# A nanobody against a YokE-like PH domain

The target was a YokE-like PH domain-containing protein from Alkalicoccobacillus.

Target sequence: MNTFKEQVAPLGKTYLLVYSKHLETLQSLLDSDENILTIGAQSIKRNRIFAITESRLIIVTFDGKGKEHQIFEQDKIQNIRVKPKMLYYDVSFNYNEEKYNYFPEEGIKLFSPITGSEVHN

Starting nanobody, numbered sequentially along the chain: QVQLVETGGGLVQAGGSLRLSCATSGFTFDDYYDGWYRQAPGKERELVASISNDGITNYADSVKGRFTISRDNAKNTISLEMNSLKPDDTAVYYCNIIGFGGRPGDNWGQGTQVTVSS

In silico complex, binder last:
């Protein structure tokens, strides 16, 4: 069982510092036995950290426009698309009949816990 | 193309203070963080402070509470106020952008030497 520090280490030393406040919030949102499978960052438009656990997608936003978080149950995420762009990935999905769109720096490995569960990839 | 000039270093006694400044030119920094790094002899360059374009700051544990990063958008400069300096803070200090993946910009300035004597 990996510690929280070990689970977020893939962000790298620089991003561990830069996103340290996002990570404090992320840690507080995890259940005690919940493990992060993948983690990623968005620095375009908004400053966000994405964590995908065994059961959830957790997104923490903290920048000059505000701070908020969103939590999605993985089994309710539908129609996920991960599309490469020049400087980021364009990721979209539906959740409870609403469409969501995010722009992580890297999207394929980050969202693989969800896209790998979809038959049509 | 991007020019980075660090100033404000010097020799100071332990417990003293210094203010570093970094002038940037060549383009406007949008959507990224900026930071102060330091490199002591024989060690890797390490990020010690970051500031976002809208003013959110973060610090390495080793300097938290003693160092303050700030930005002056009108002058396109960032600064590092260093208080309660310790001999372990002795290093060359550099500024740079913090780009995608946490990668610093390709161009480094000469840096400014900070030497803290006991």
């Amino acid at each position: 069982m990996n510690t929280f520090k070990e689970q977020v280490a893939p962000l790298g030393k620089t991003y561990l510092l830069v996103y340290s406040k996002h990570l404090e919030t992320l840690q507080s949102l995890l259940d005690s036995d919940e493990n992060i499978l993948t983690i990623g960052a968005q620095s375009i438009k908004r400053n966000r950290i994405f964590a995908i656990t065994e059961s959830r997608l957790i997104i923490v936003t903290f920048d000059g426009k505000g701070k908020e978080h969103q939590i999605f149950e993985q089994d309710k995420i539908q129609n996920i698309r991960v599309k490469p762009k020049m400087l980021y990935y364009d990721v979209s999905f539906n959740y409870n009949e609403e469409k969501y769109n995010y722009f992580p720096e890297e999207g394929i490995k980050l969202f693989s816990p969800i896209t790998g569960s979809e038959v049509h990839n | 193309q991007v020019q980075l000039v660090e100033t404000g270093g010097g020799l100071v006694q332990a417990g003293g203070s210094l203010r570093l400044s970094c002038a940037t030119s060549g383009f406007t920094f949008d959507d990224y963080y900026d930071g102060w790094y330091r490199q002591a002899p024989g060690k890797e360059r390490e990020l010690v402070a970051s500031i976002s374009n809208d003013g959110i700051t973060n610090y390495a544990d080793s300097v938290k509470g003693r160092f303050t990063i700030s930005r002056d958008n009108a002058k396109n400069t960032i600064s590092l106020e260093m208080n309660s300096l310790k001999p372990d803070d002795t290093a060359v200090y550099y500024c740079n952008i913090i780009g995608f993946g946490g990668r610093p910009g390709d161009n480094w300035g000469q840096g400014t030497q900070v030497t803290v004597s006991s």

Every structure and binding effect described here was predicted by computation, not measured.

## Y33H

Tyr33, in the binder's CDR1, rested against Val18 in a target helix. With histidine there, the mutant was predicted to bind better and became the incumbent. His33 kept that contact, reached the target's Ser43 and hydrogen-bonded to its Tyr19. The binder's Asn53 and Asp54 also gained hydrogen bonds to target Asn47, and Asn53 bonded to the Ser43 backbone. The smaller polar ring may have let CDR2 settle closer.

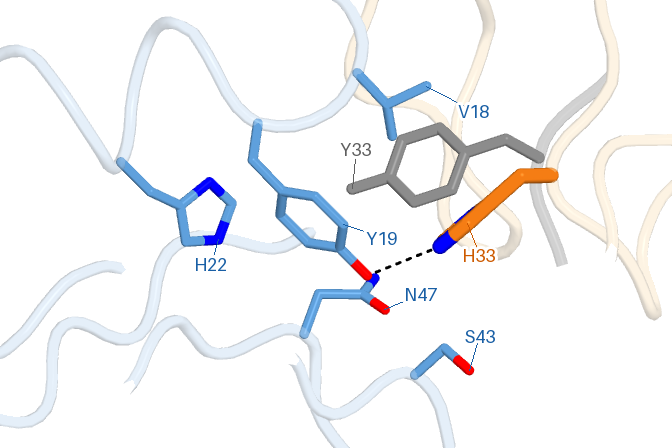
Y33H near target Val18, Tyr19, Ser43 and Asn47, with the old side chain gray, the new one orange and target residues blue. Only one of the repeated predictions is pictured each time, with dashes for its possible hydrogen bonds; only those that persist from model to model count as bonds in the text.

## D54H and N58S

In CDR2, Asp54 bonded to the target's Asn47 and Gly64 but lay close to the like charge of Asp63. The binder's Asn58 touched target Leu17 and bonded to Ser20 and the Val18 backbone. Predicted binding improved, and both replacements were carried forward.

His54 lay along the target's Lys45, Arg46, Asn47 and Asp63, adding a bond to the Lys45 backbone. Ser58 kept its predecessor's bonds and added one to the Leu17 backbone, while the binder's Ser52 now bonded to target Asn47. Relief of charge repulsion and a closer fit to the helix could each have contributed.

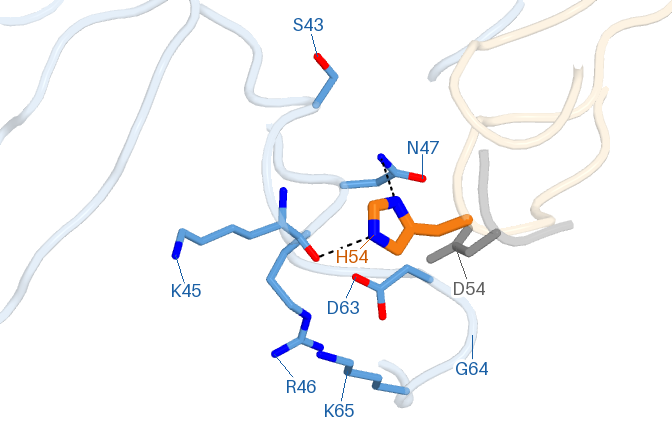
D54H among target Lys45, Arg46, Asn47, Asp63 and Gly64.

## I56F, S58I and F100M

The binder's Ile56 lay against target Phe62 and Asp63, Ser58 bonded to the helix, and Phe100 in CDR3 met target Ile44, Leu87 and Glu105. This mutant was predicted to bind far worse than the incumbent. Phe56 kept the old contacts, but Ile58 had no hydroxyl for hydrogen bonding, and Met100 missed Ile44. Either loss may have mattered.

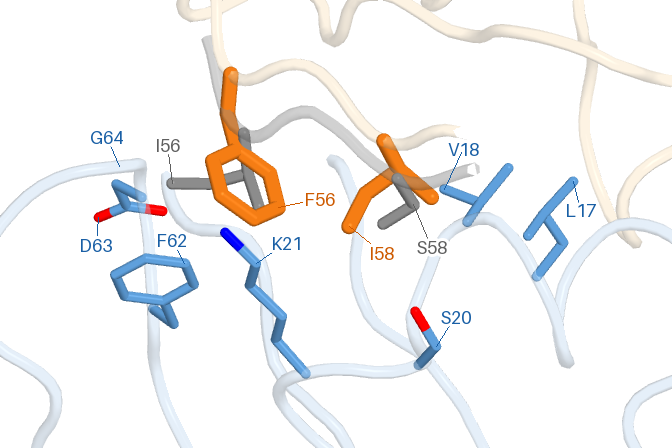
I56F and S58I with target Leu17, Val18, Ser20, Lys21, Phe62 and Asp63.

## H33Y and H54T

His33 bonded to the target's Tyr19, and His54 spanned its Lys45 to Asn47, Asp63 and Gly64. Replacing both gave far worse predicted binding. Thr54 retained only Gly64, the restored tyrosine made no hydrogen bond to Tyr19, and the binder's Ser52 and Asn53 lost their bonds. The polar network around target Asn47 appeared to rely on one or both histidines.

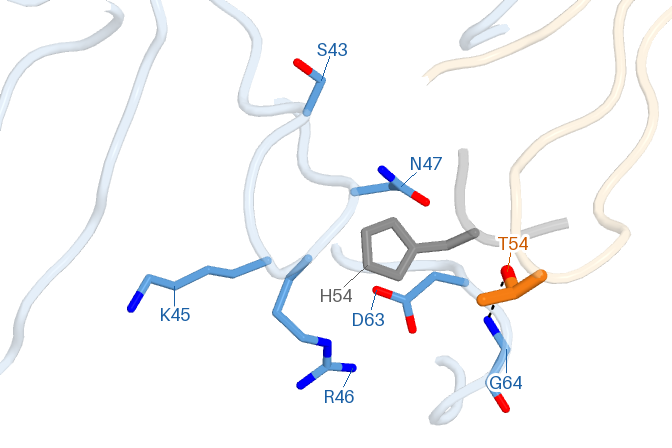
H54T beside target Lys45, Arg46, Asn47, Asp63 and Gly64.

## F100R and G102M

Phe100 contacted the target's Ile44, Leu87 and Glu105, while the backbone of the binder's Gly102 bonded to target Thr14. The pair was predicted to bind far worse. No reliable complex emerged, so contacts could not explain the result. A charge on a partly nonpolar patch and the loss of a flexible glycine were both possible causes.

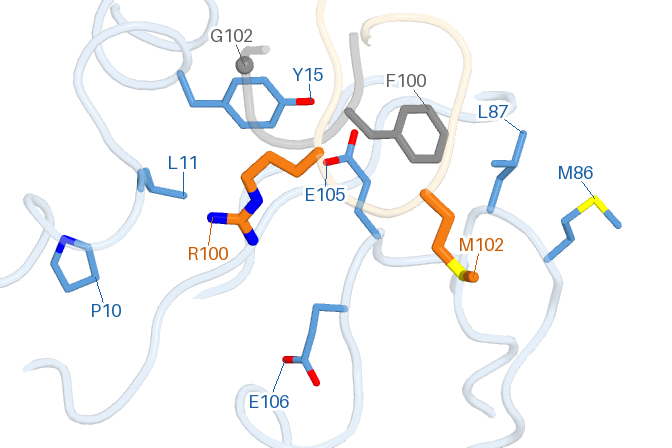
F100R and G102M near target Tyr15, Leu87 and Glu105.

## H33F, H54I and I56D

His33 engaged the target's Val18 and Tyr19, His54 its Lys45 region, and Ile56 its Phe62 and Asp63. The model predicted worse binding for this mutant. Phe33 touched more of the target but could not hydrogen-bond, and Ile54 only grazed Asn47 and Phe62. Asp56 traded its packing for a salt bridge to target Lys21, which apparently did not offset the losses.

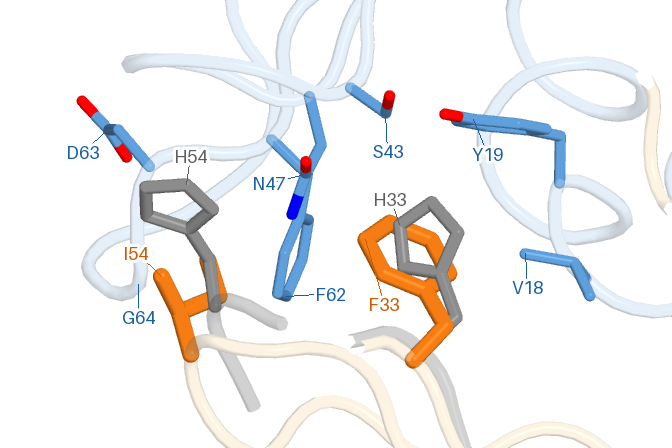
H54I and H33F with target Val18, Tyr19, Ser43, Asn47 and Phe62.

## T57E

The binder's Thr57 bonded to target Lys21 through its backbone. With glutamate, the mutant was predicted to bind about as well as the incumbent, which was retained. The backbone bond survived, and no salt bridge appeared, suggesting that this side chain mattered little. His54 lost its bond to target Asn47 without evident cost.

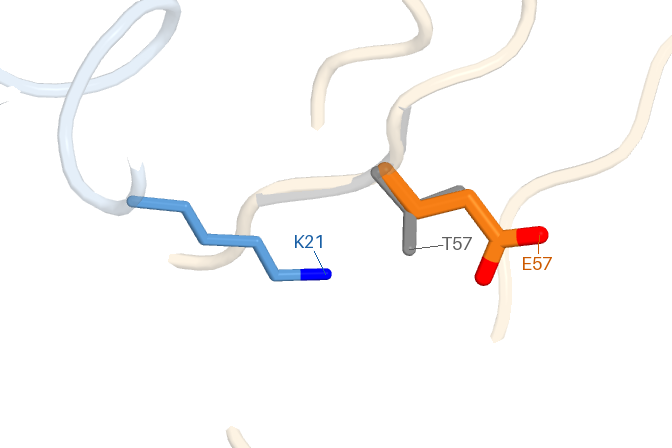
T57E next to target Lys21.

## G101M

Gly101 in CDR3 made backbone hydrogen bonds to the target's Tyr15 and Glu105. Methionine left predicted binding essentially unchanged and was not kept. It preserved those bonds and leaned against Glu105. The binder's Gly102 gained a bond to target Tyr15, while His54 lost its bond to Asn47. There seemed to be room for a side chain, but little reward.

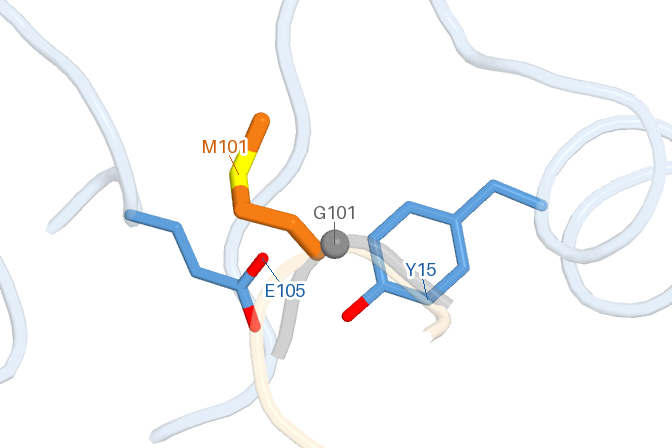
G101M beside target Tyr15 and Glu105.

## I56T, S58N and F100L

Ile56 covered the target's Phe62 and Asp63, Ser58 held its helix, and Phe100 bridged its Ile44, Leu87 and Glu105. Together the replacements were predicted to bind far worse. Thr56 made no lasting contact, Asn58 only brushed Val18, and Leu100 kept Leu87 alone. Asparagine had bonded well at 58 in the starting design, so its poor contact here probably reflected a wider loosening.

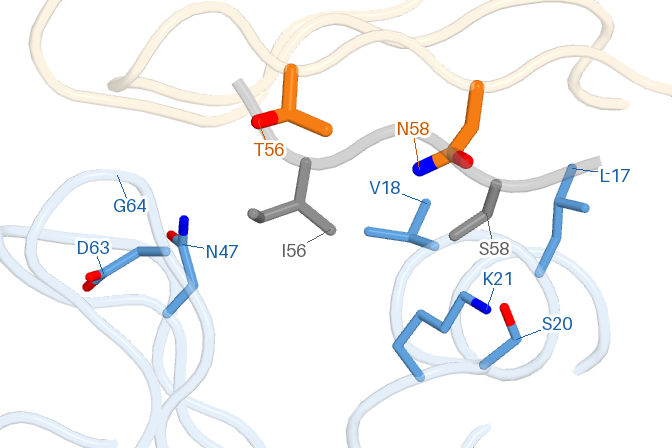
S58N and I56T near target Leu17, Val18, Ser20, Lys21 and Asp63.

## S52R and G101R

Ser52 bonded to the target's Asn47, and the Gly101 backbone to its Tyr15 and Glu105. Predicted binding was far worse with the arginines. Arg101 kept the backbone bonds, but Arg52 left Asn47 for target Val18 and the Phe62 backbone. Asn53 lost its bonds, and His54 its bond to Lys45. The long side chain at 52 may have displaced CDR2, though Arg101 could not be cleared.

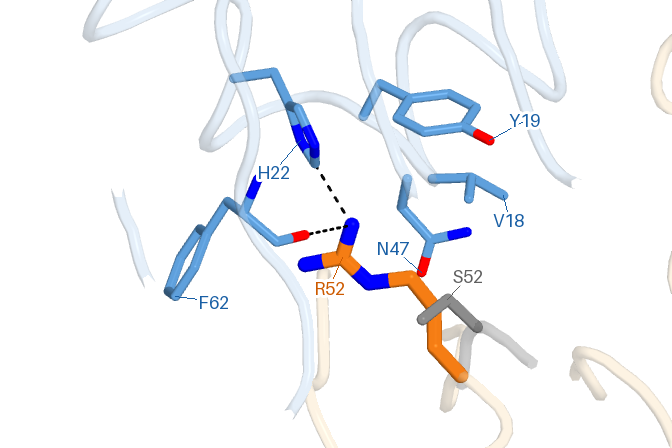
S52R among target Val18, Tyr19, Asn47 and Phe62.

## S52T, I56K and Y59W

Ser52 bonded to target Asn47, Ile56 lay against Phe62 and Asp63, and the binder's Tyr59 skimmed target Leu17. This combination was predicted to bind far worse. Thr52 and Lys56 preserved the old contacts, and Trp59 remained peripheral. Elsewhere, His33 lost target Val18 and Ser58 its bond to Ser20. The hold on the helix seemed weaker, but the contacts did not show which replacement was responsible.

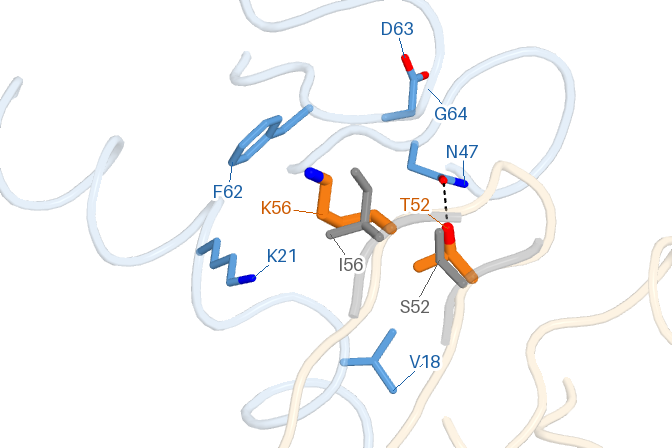
I56K and S52T with target Asn47, Phe62 and Asp63.

## N53Y and G99Y

Asn53 bonded to the target's Asn47 and Ser43 backbone, while the backbone of Gly99 in CDR3 bonded to target Tyr15. The mutant was predicted to bind worse. Tyr99 kept its backbone bond, but Tyr53 found no stable partner. Ser52 lost its bond to Asn47 and His54 let go of Lys45, suggesting that a bulky ring could not stand in for the small amide.

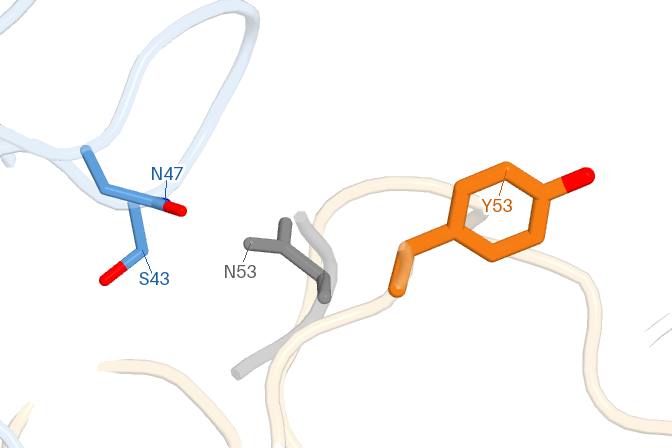
N53Y near target Ser43 and Asn47.

## S52T, I56V and G99F

Ser52 bonded to the target's Asn47, Ile56 met its Phe62 and Asp63, and Gly99 bonded to its Tyr15. Predicted to bind better, this mutant became the incumbent with all three replacements.

Thr52 kept the hydrogen bond and added packing against Asn47, Val56 preserved the isoleucine's contacts, and Phe99 only brushed Tyr15. His33 switched its bond from target Tyr19 to Ser43, and Phe100 shifted from Leu87 toward Ser43. A snugger fit was plausible, but no single replacement could be credited; Thr52 had also appeared in a mutant that fared far worse.

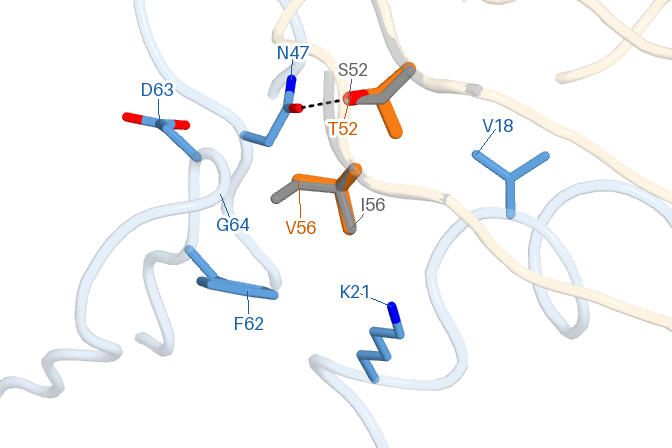
I56V and S52T with target Asn47, Phe62 and Asp63.

## T52V, N53L and G101R

Thr52 and Asn53 both bonded to target Asn47, Asn53 also to Ser43, and Gly101 to Tyr15 and Glu105. The prediction was for far worse binding than the new incumbent. Val52 and Leu53 resembled their predecessors in shape but could not make side-chain hydrogen bonds, a likely source of the loss. Arg101 again kept its backbone bonds, while His33 moved off target Tyr15, Val18 and Ser43.

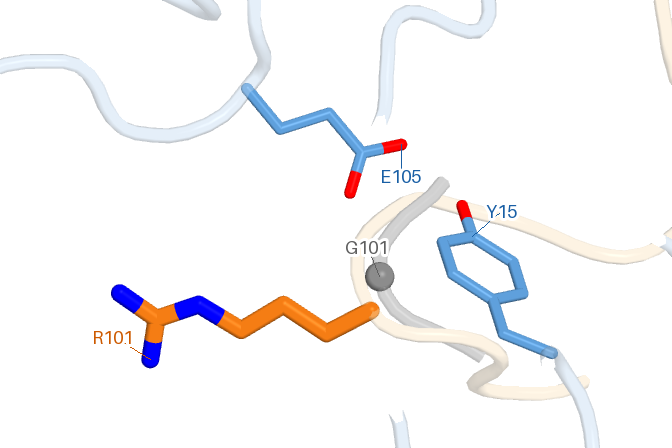
G101R beside target Tyr15 and Glu105.

## H33D and F100V

His33 now touched the target's Tyr15 and Val18 and bonded to Ser43, while Phe100 covered its Ser43, Ile44 and Glu105. With both replaced, the design was predicted to bind far worse. Asp33 scarcely reached Val18, Val100 retained only Glu105, and Ser58 lost its bond to target Ser20. The shorter side chains probably left gaps where the rings had been.

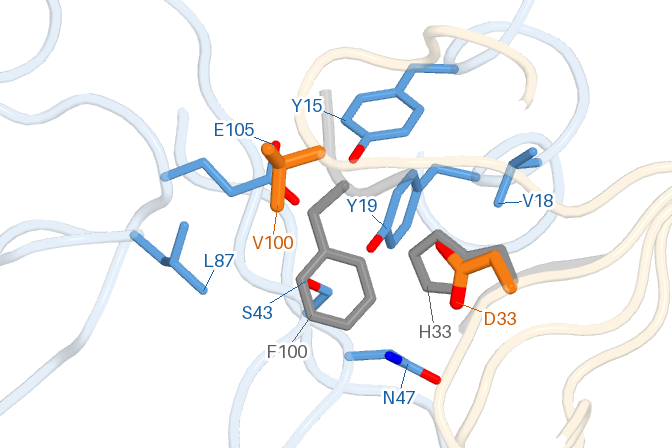
F100V and H33D with target Tyr15, Val18, Ser43 and Glu105.

## V56R, T57Q and F100H

Val56 rested on the target's Phe62 and Asp63, the Thr57 backbone bonded to its Lys21, and Phe100 lay across its Ser43, Ile44 and Glu105. Far worse binding was predicted. The mutant could not be placed reliably, leaving the cause unresolved. Since 57 had tolerated glutamate, the more polar residues at 56 and 100 were likelier suspects.

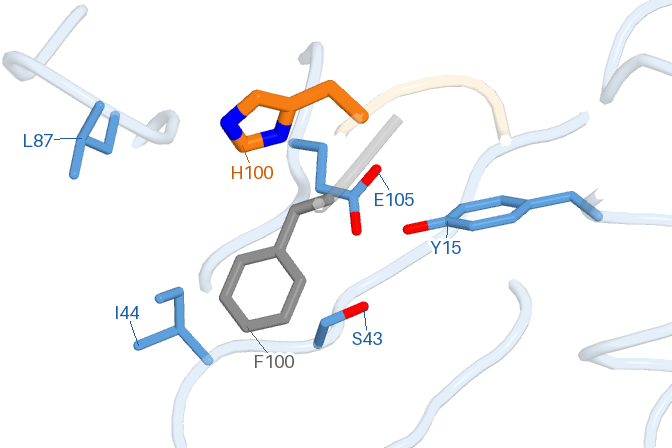
F100H, laid onto the earlier design's pose, near target Ser43, Ile44, Leu87 and Glu105.

## V56H, I98N and G101F

Val56 touched target Phe62 and Asp63, Ile98 in CDR3 touched target Thr14, and Gly101 bonded to Tyr15 and Glu105. This mutant was predicted to bind far worse, and its position on the target was too uncertain to yield contacts. Lost nonpolar packing at 56 or 98 may have contributed, as may a rigid ring at 101, where flexible methionine had fitted.

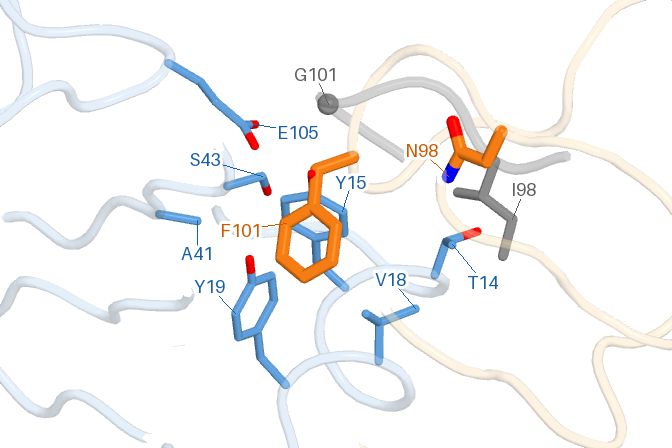
G101F and I98N, laid onto the earlier design's pose, near target Thr14, Tyr15, Val18 and Glu105.

## N53Q, S58V and F100Q

Asn53 bonded to the target's Ser43 and Asn47, Ser58 to its Leu17, Val18 and Ser20, and Phe100 covered its Ser43, Ile44 and Glu105. Predicted binding was far worse with these replacements. The longer Gln53 lost the asparagine's bonds, and Val58 touched the helix without bonding to it. Gln100 gained a bond to the target's Leu87 backbone but gave up Ser43 and Ile44. Precise polar fit and broad ring contact both seemed to suffer.

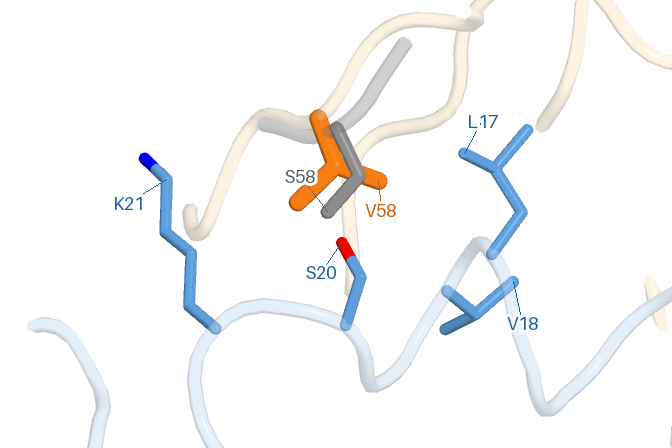
S58V against target Leu17, Val18, Ser20 and Lys21.

## What the target wants from a binder

The best design carried Y33H, S52T, D54H, I56V, N58S and G99F. It was predicted to bind far better than the start, with a confidently modelled interface.

Final sequence: QVQLVETGGGLVQAGGSLRLSCATSGFTFDDYHDGWYRQAPGKERELVASITNHGVTSYADSVKGRFTISRDNAKNTISLEMNSLKPDDTAVYYCNIIFFGGRPGDNWGQGTQVTVSS

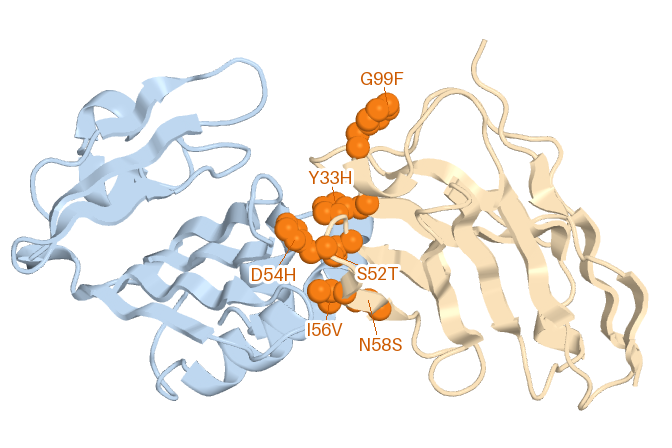
The final complex, with the target pale blue, the binder pale orange and side chains that differ from the start as orange spheres.

The predictions favored compact hydrogen-bonding side chains around the target's Ser43 and Asn47: histidine at binder position 33, threonine or serine at 52, and asparagine at 53. They favored histidine at 54, reaching the target's Lys45 and Arg46 without setting a negative charge beside Asp63. Only His33 was shown to help on its own.

Along the target helix, the predictions favored serine at binder position 58, bonding to Ser20 and the backbone of Leu17 and Val18. Nonpolar contacts came from the binder's Leu47 and Ile98 near target Thr14, valine or isoleucine at 56 against Phe62, and Phe100 across Ser43, Ile44 and Glu105. Binder positions 57, 101 and 102 worked through their backbones, and the single replacements tried at 57 and 101 brought no predicted gain.

The predictions disfavored mutants that stripped hydrogen-bonding groups from binder positions 33, 52 to 54 or 58, put long or bulky residues at 52 or 53, or placed a charge at 56. Every mutant lacking Phe100 was predicted to bind far worse. These warnings all came from combined replacements, so they are less certain for any one position.